# A minibinder against a Streptomyces PE domain-containing protein

Target, a PE domain-containing protein from Streptomyces (possibly a single domain of it): MANEYAVTQDALTRFSKTAQERADRLREIRAALGAHSPRADAFGKLPEAEQTSQDYLERVDATLENLGFAADQQEQIGEFIEMTARSYQETEEHTGDQIRTIAAQSRGTI

Starting minibinder, 86 residues: DGDDDGDDSTFDDFFEKFDRVLDLMLNELEEAVEEFIKIVDAFEDDDGDDDDDGKFEVLEKLEAPAVAGVELLIIIDKMFKFFLKH

The site was mostly helical. Binder helix 1 ran past target F15, R22, R25 and I29 to a loop around target P38, and helix 2 returned along target Y56, A70 and I77. Residues below are the binder's unless marked as the target's. All structures and effects on binding described here were computed, and none was measured in a laboratory.

## Helix 1 and the target loop

In step 1, F43L was predicted to leave binding about the same. F43 had rested against target A42, whereas the smaller leucine found no lasting partner, suggesting that this contact mattered little. The starting sequence remained the working design.

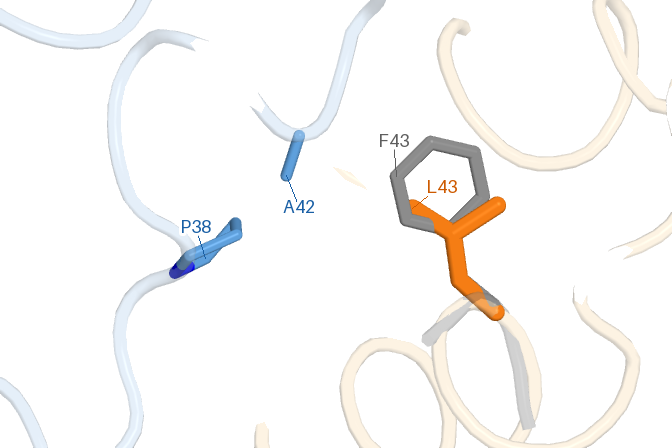
F43L near target P38 and A42, with the old side chain in gray, the new one in orange and target residues in blue. These views use one predicted model apiece and draw its polar contacts as dashes; some don't hold up in repeat predictions, and the text doesn't count them.

Step 2 combined L29I, E30R and V40S, which were predicted to impair binding and were dropped. L29 had touched target I29 and L67, E30 had formed a salt bridge with target R25, and V40 had met target P38. The variant could not be placed reliably. Arginine facing target R25 may have been repelled, but that mutation was not tested alone.

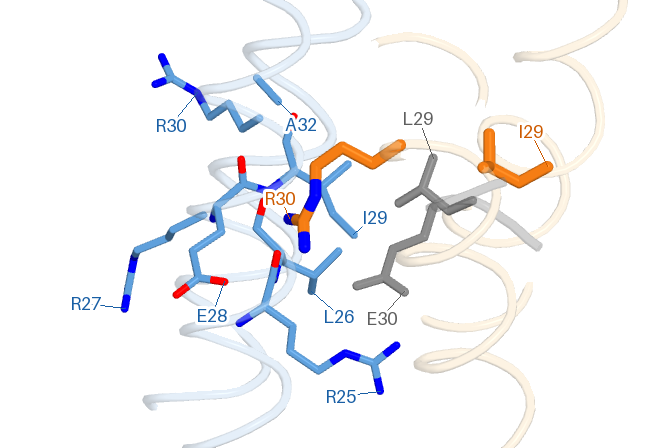
L29I and E30R, overlaid on the earlier design's pose, near target R25, L26 and I29.

In step 3, E44N, E63I and V67F had a neutral predicted effect and were not kept. In a shifted pose, N44 only grazed the loop where E44 had met target P38, and position 63 still lacked a steady partner. F67 reached target T63, but contacts elsewhere with target L33, R59 and L67 were lost.

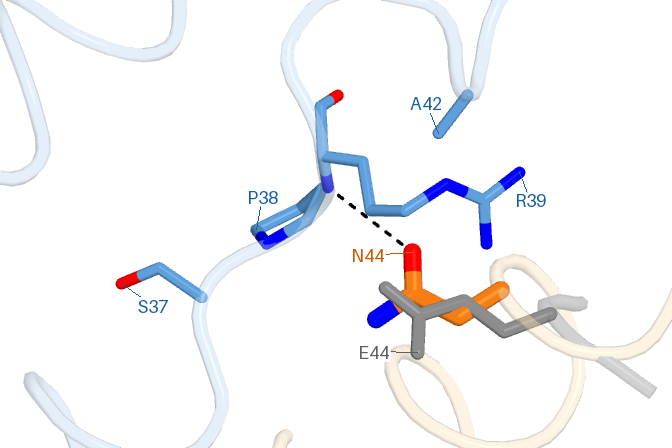
E44N beside target S37, P38, R39 and A42.

L22W, V33Q and P65G, in step 4, were expected to reduce affinity and were discarded. L22 had lain against target R22, V33 against target I29 and L33, and P65 had skimmed target T63. No dependable pose emerged, so crowding by tryptophan, a polar glutamine on a hydrophobic patch and added flexibility from glycine all remained possible causes.

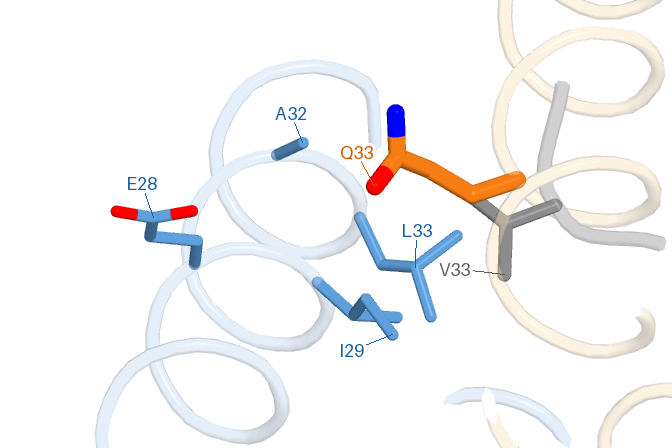
V33Q near target I29, A32 and L33.

## Contacts along both helices

Step 5 introduced N27Y, I37N and M79W, and the modelled interface deteriorated. Y27 lost the hydrogen bond to target R25, N37 kept target H36 but not A32, and W79 gave up methionine's packing against target F15 and I77. The pose moved, and L62 lost its contacts too. None of the mutations was retained.

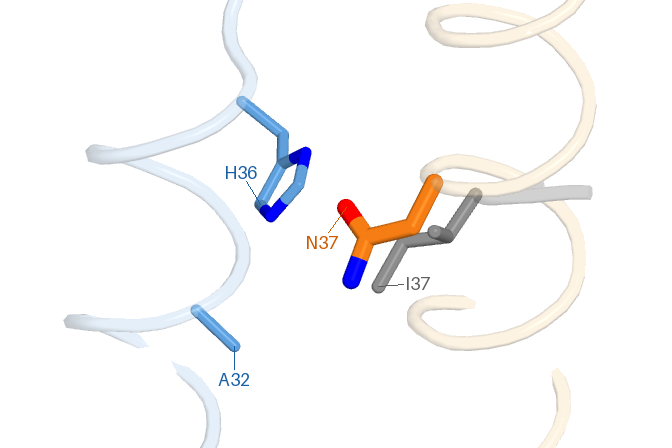
I37N beside target A32 and H36.

For L22N, A66V and I76K in step 6, the predicted effect was negative. L22 had contacted target R22, A66 had brushed target T63, and I76 had sat against target A70, Q73 and Q74. Making two hydrophobic contacts polar may have been costly, though no trustworthy pose was available to show it. The set was dropped.

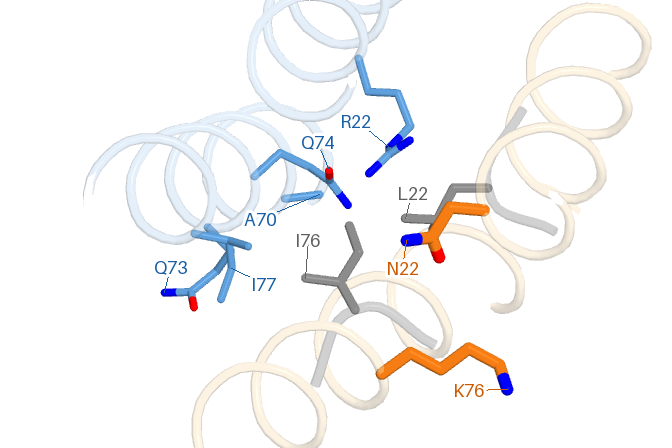
I76K and L22N with target R22, A70, Q73 and Q74.

Step 7 tested E44N alone, and expected affinity hardly moved. Asparagine leaned on target P38 as glutamate had, and the working design stayed as it was.

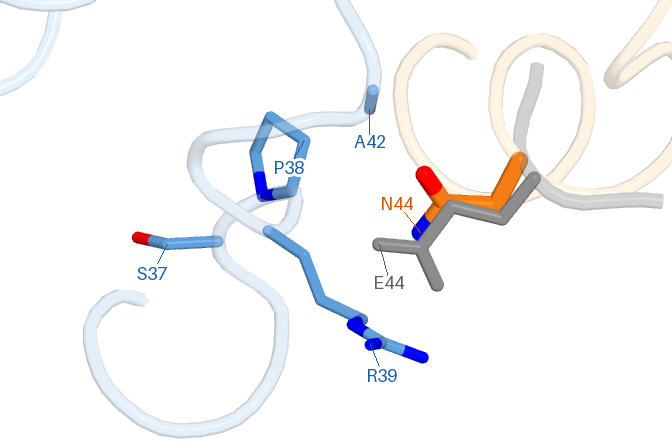
E44N next to target S37, P38, R39 and A42.

## The middle of the interface

Step 8 tested E63I alone, which was predicted to improve binding. Glutamate had made no stable contact, while isoleucine packed against target L33 and R59. The pose shifted, bringing F56 onto target F43, T52 and S53. A nonpolar side chain probably suited the leucine and the arginine's aliphatic stem, a benefit that the accompanying mutations may have masked in step 3. E63I entered the working design.

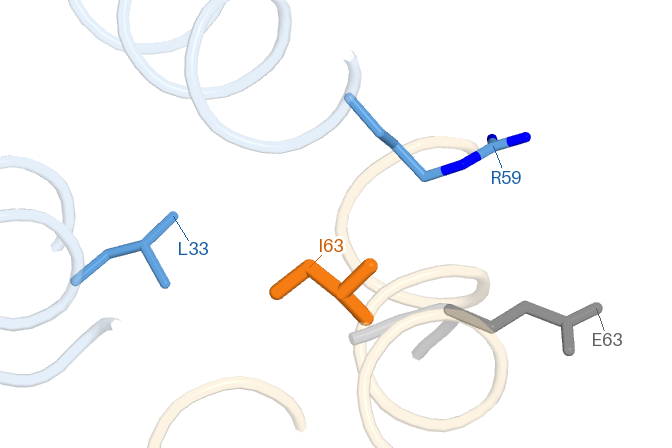
E63I with target L33 and R59.

In step 9, N27Y, V33L and D53I were predicted to diminish binding and were set aside. L33 added target L33 to the existing contact with target I29, and position 53 remained marginal. As in step 5, tyrosine removed the hydrogen bond from N27 to target R25, a plausible but unisolated cause.

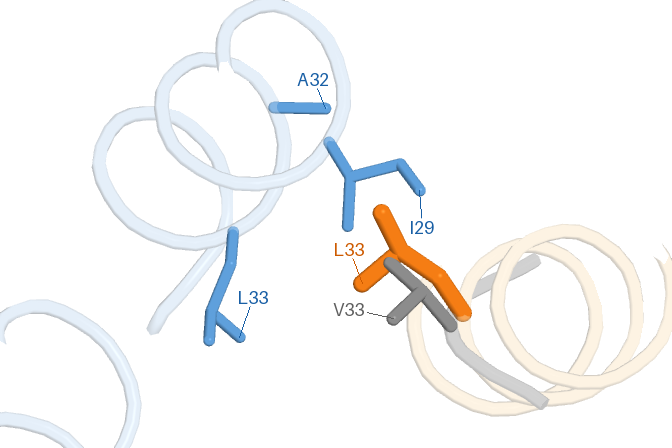
V33L among target I29, A32 and L33.

With F36L, E60F and D77N in step 10, the modelled interface improved. L36 kept target Y56 but released target L33 and S37. F60 traded a salt bridge with target R59 for packing against target D55, Y56 and R59. N77 retained the hydrogen bond to target Q74 and added one to target Q73, consistent with an amide's ability both to donate and to accept. Nearby, D52 and D53 gained hydrogen bonds to target G44 and T52, respectively. All three mutations were carried forward, their separate contributions unknown.

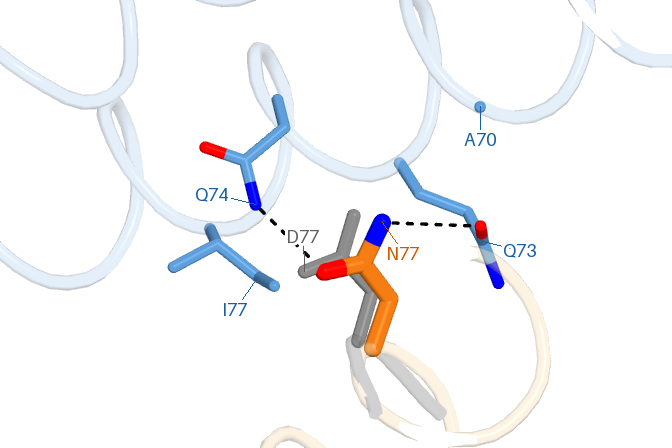
D77N with target A70, Q73, Q74 and I77.

## The ends of the interface

D5R, in step 11, made no appreciable difference to predicted binding and was not kept. Neither side chain at this position in the binder's N-terminal loop engaged the target steadily.

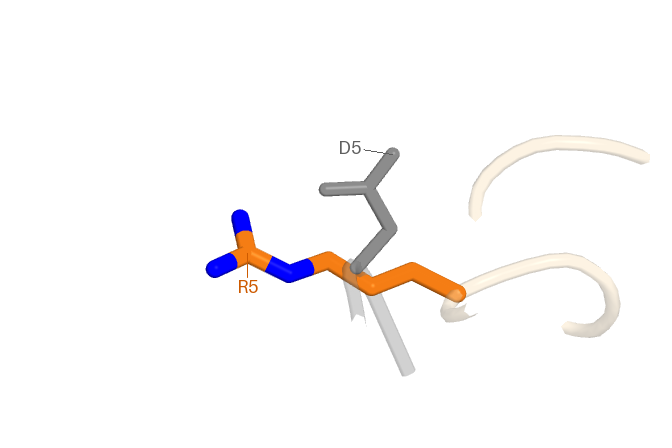
D5R, with no target residue close enough to draw.

Step 12 brought F15M, E44N and F80Q, together expected to enhance affinity. M15 held target F15 but let go of target L12 and I81. Where E44 had touched target F43, N44 hydrogen-bonded to the backbone of target S37 and R39. Q80 left target F15, stayed against target I77 and gained a hydrogen bond to target Q74, while E16 formed a salt bridge with target R14. The polar contacts may have outweighed the lost packing, although E44N alone had been neutral on the starting design. All three joined the working design.

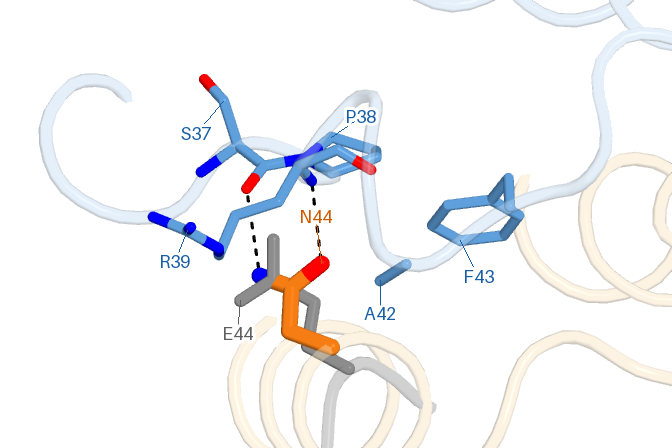
E44N with target S37, P38, R39 and F43.

In step 13, E16K left expected affinity essentially level and was not adopted. Lysine lost the salt bridge to target R14 but still lay against target F15. Either the bridge was dispensable or new contacts from D53 and K85 compensated.

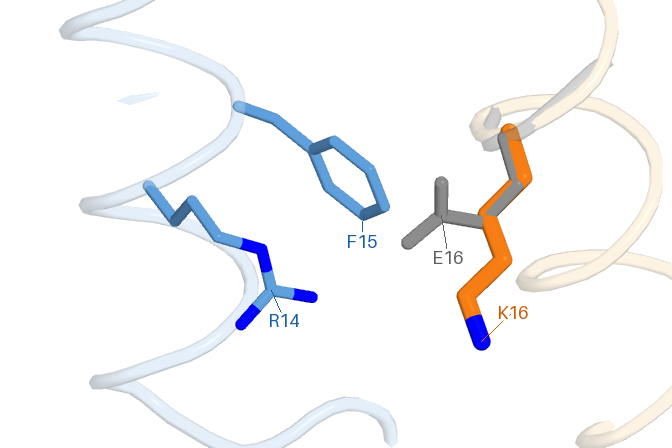
E16K beside target R14 and F15.

## Helix 2 and the surrounding positions

Step 14 combined D5R, F43L and I74L, and the predicted effect was negative. R5 stayed unengaged, and L74 kept its packing but lost a backbone hydrogen bond to target Q73. L43 only skimmed target F43, from which D52 and K55 also separated. Losing the contact between the two phenylalanines may have mattered here, whereas in step 1 the binder's ring had rested on target A42 instead. The set was discarded.

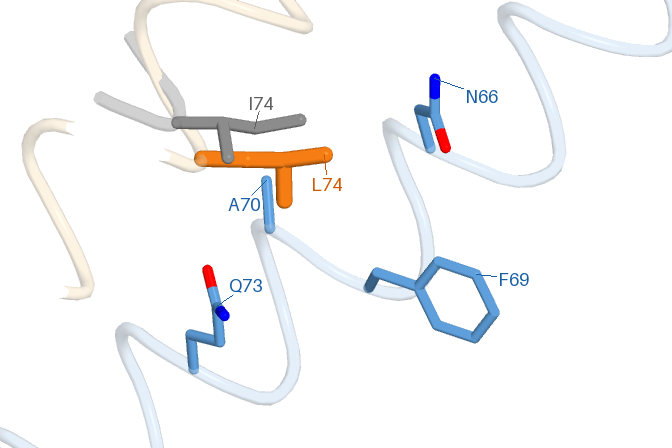
I74L near target N66, F69, A70 and Q73.

Step 15 isolated I74L, with little predicted change in binding. Leucine covered target N66, F69 and A70 as isoleucine had, again without the bond to target Q73, and was not kept. With D5R also neutral alone, F43L or the combination became the likelier explanation for step 14.

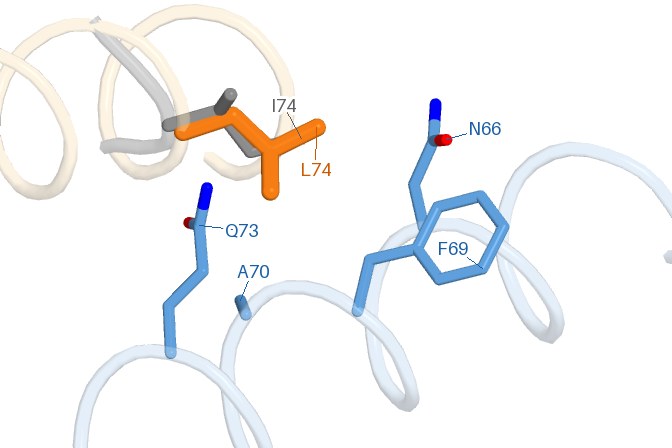
I74L alongside target N66, F69, A70 and Q73.

N27I, L36F and E57K, in step 16, were predicted to impair binding and were dropped. I27 could not hydrogen-bond to target R25, F36 regained target L33, and K57 came only into glancing contact with target T52. F43 and K55 also lost their hold on target F43. Any of the three could have contributed.

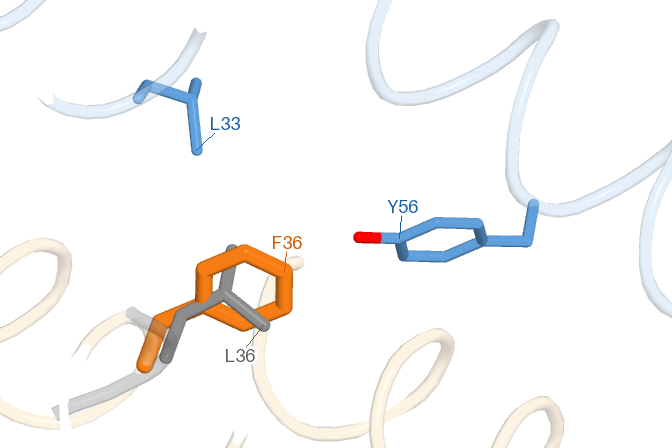
L36F with target L33 and Y56.

In step 17, Q80K was expected to reduce affinity. Lysine packed against target F15 and I77 but lacked glutamine's hydrogen bond to target Q74, and both L73 and N77 lost contacts with target A70. A neutral amide seemed to fit this partly hydrophobic spot better than a long, charged side chain, so Q80 stayed.

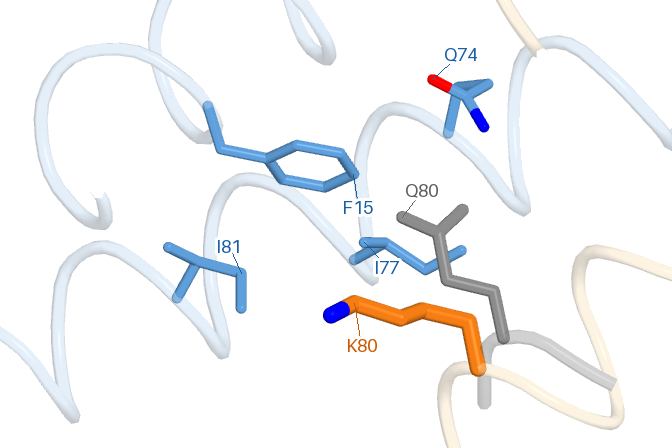
Q80K among target F15, Q74, I77 and I81.

Step 18 returned to D5R, and the modelled interface was effectively unchanged. The position had no lasting target contact with either charge, and D5 was retained.

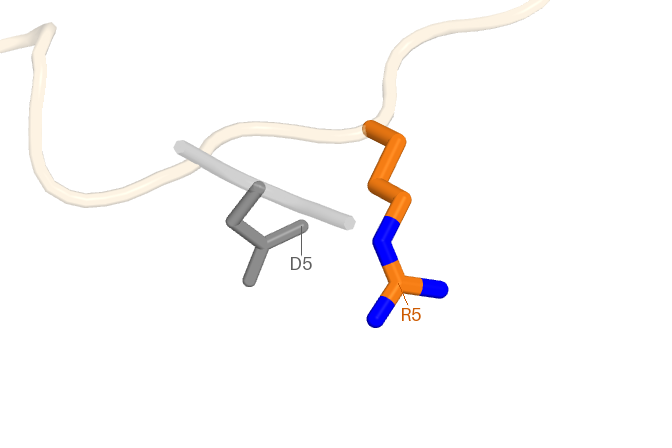
D5R, with no target residue near enough to be shown.

## The whole complex

The best design was the one from step 12, carrying F15M, F36L, E44N, E60F, E63I, D77N and F80Q. It was predicted to bind far better than the start, with a confidently modelled interface.

Final sequence: DGDDDGDDSTFDDFMEKFDRVLDLMLNELEEAVEELIKIVDAFNDDDGDDDDDGKFEVLFKLIAPAVAGVELLIIINKMQKFFLKH

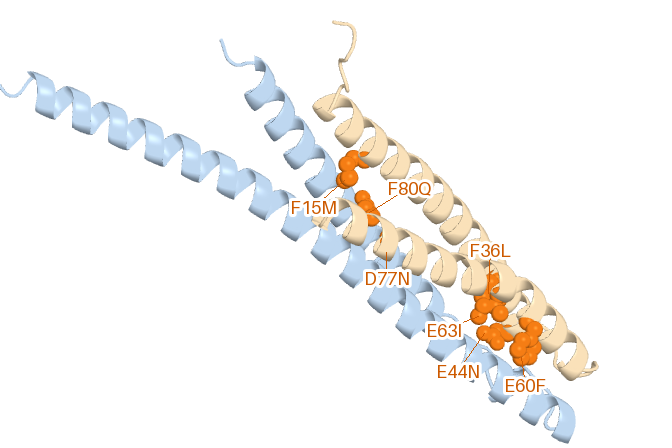
The final complex, with the target in pale blue, the binder in pale orange and side chains that differ from the start as orange spheres.

## What the target wants from a binder

The predictions favored a hydrophobic center, with L36, F56, L59, F60 and I63 gathered around target Y56. Of the retained mutations, only E63I showed a predicted benefit on its own. Nonpolar L26, L29, V33, V70, L73 and I74 extended the packing along the target helices, leucine served about equally at 74, and an aromatic ring at 43 appeared useful once it met target F43.

Around this center, the favored design placed acidic D19, D23 and E30 opposite target R22 and R25. It used neutral amides for hydrogen bonds: N27 to target R25, N44 to the target loop's backbone, N77 to target Q73 and Q74, and Q80 to target Q74.

The predictions argued against lysine at 80. Less certainly, since these mutations came in groups, they disfavored replacing N27 with tyrosine or isoleucine, shrinking F43 in the final pose, putting arginine at 30, or making positions 22, 33 and 76 polar. Reversing the charge at 5 or 16 offered no predicted gain.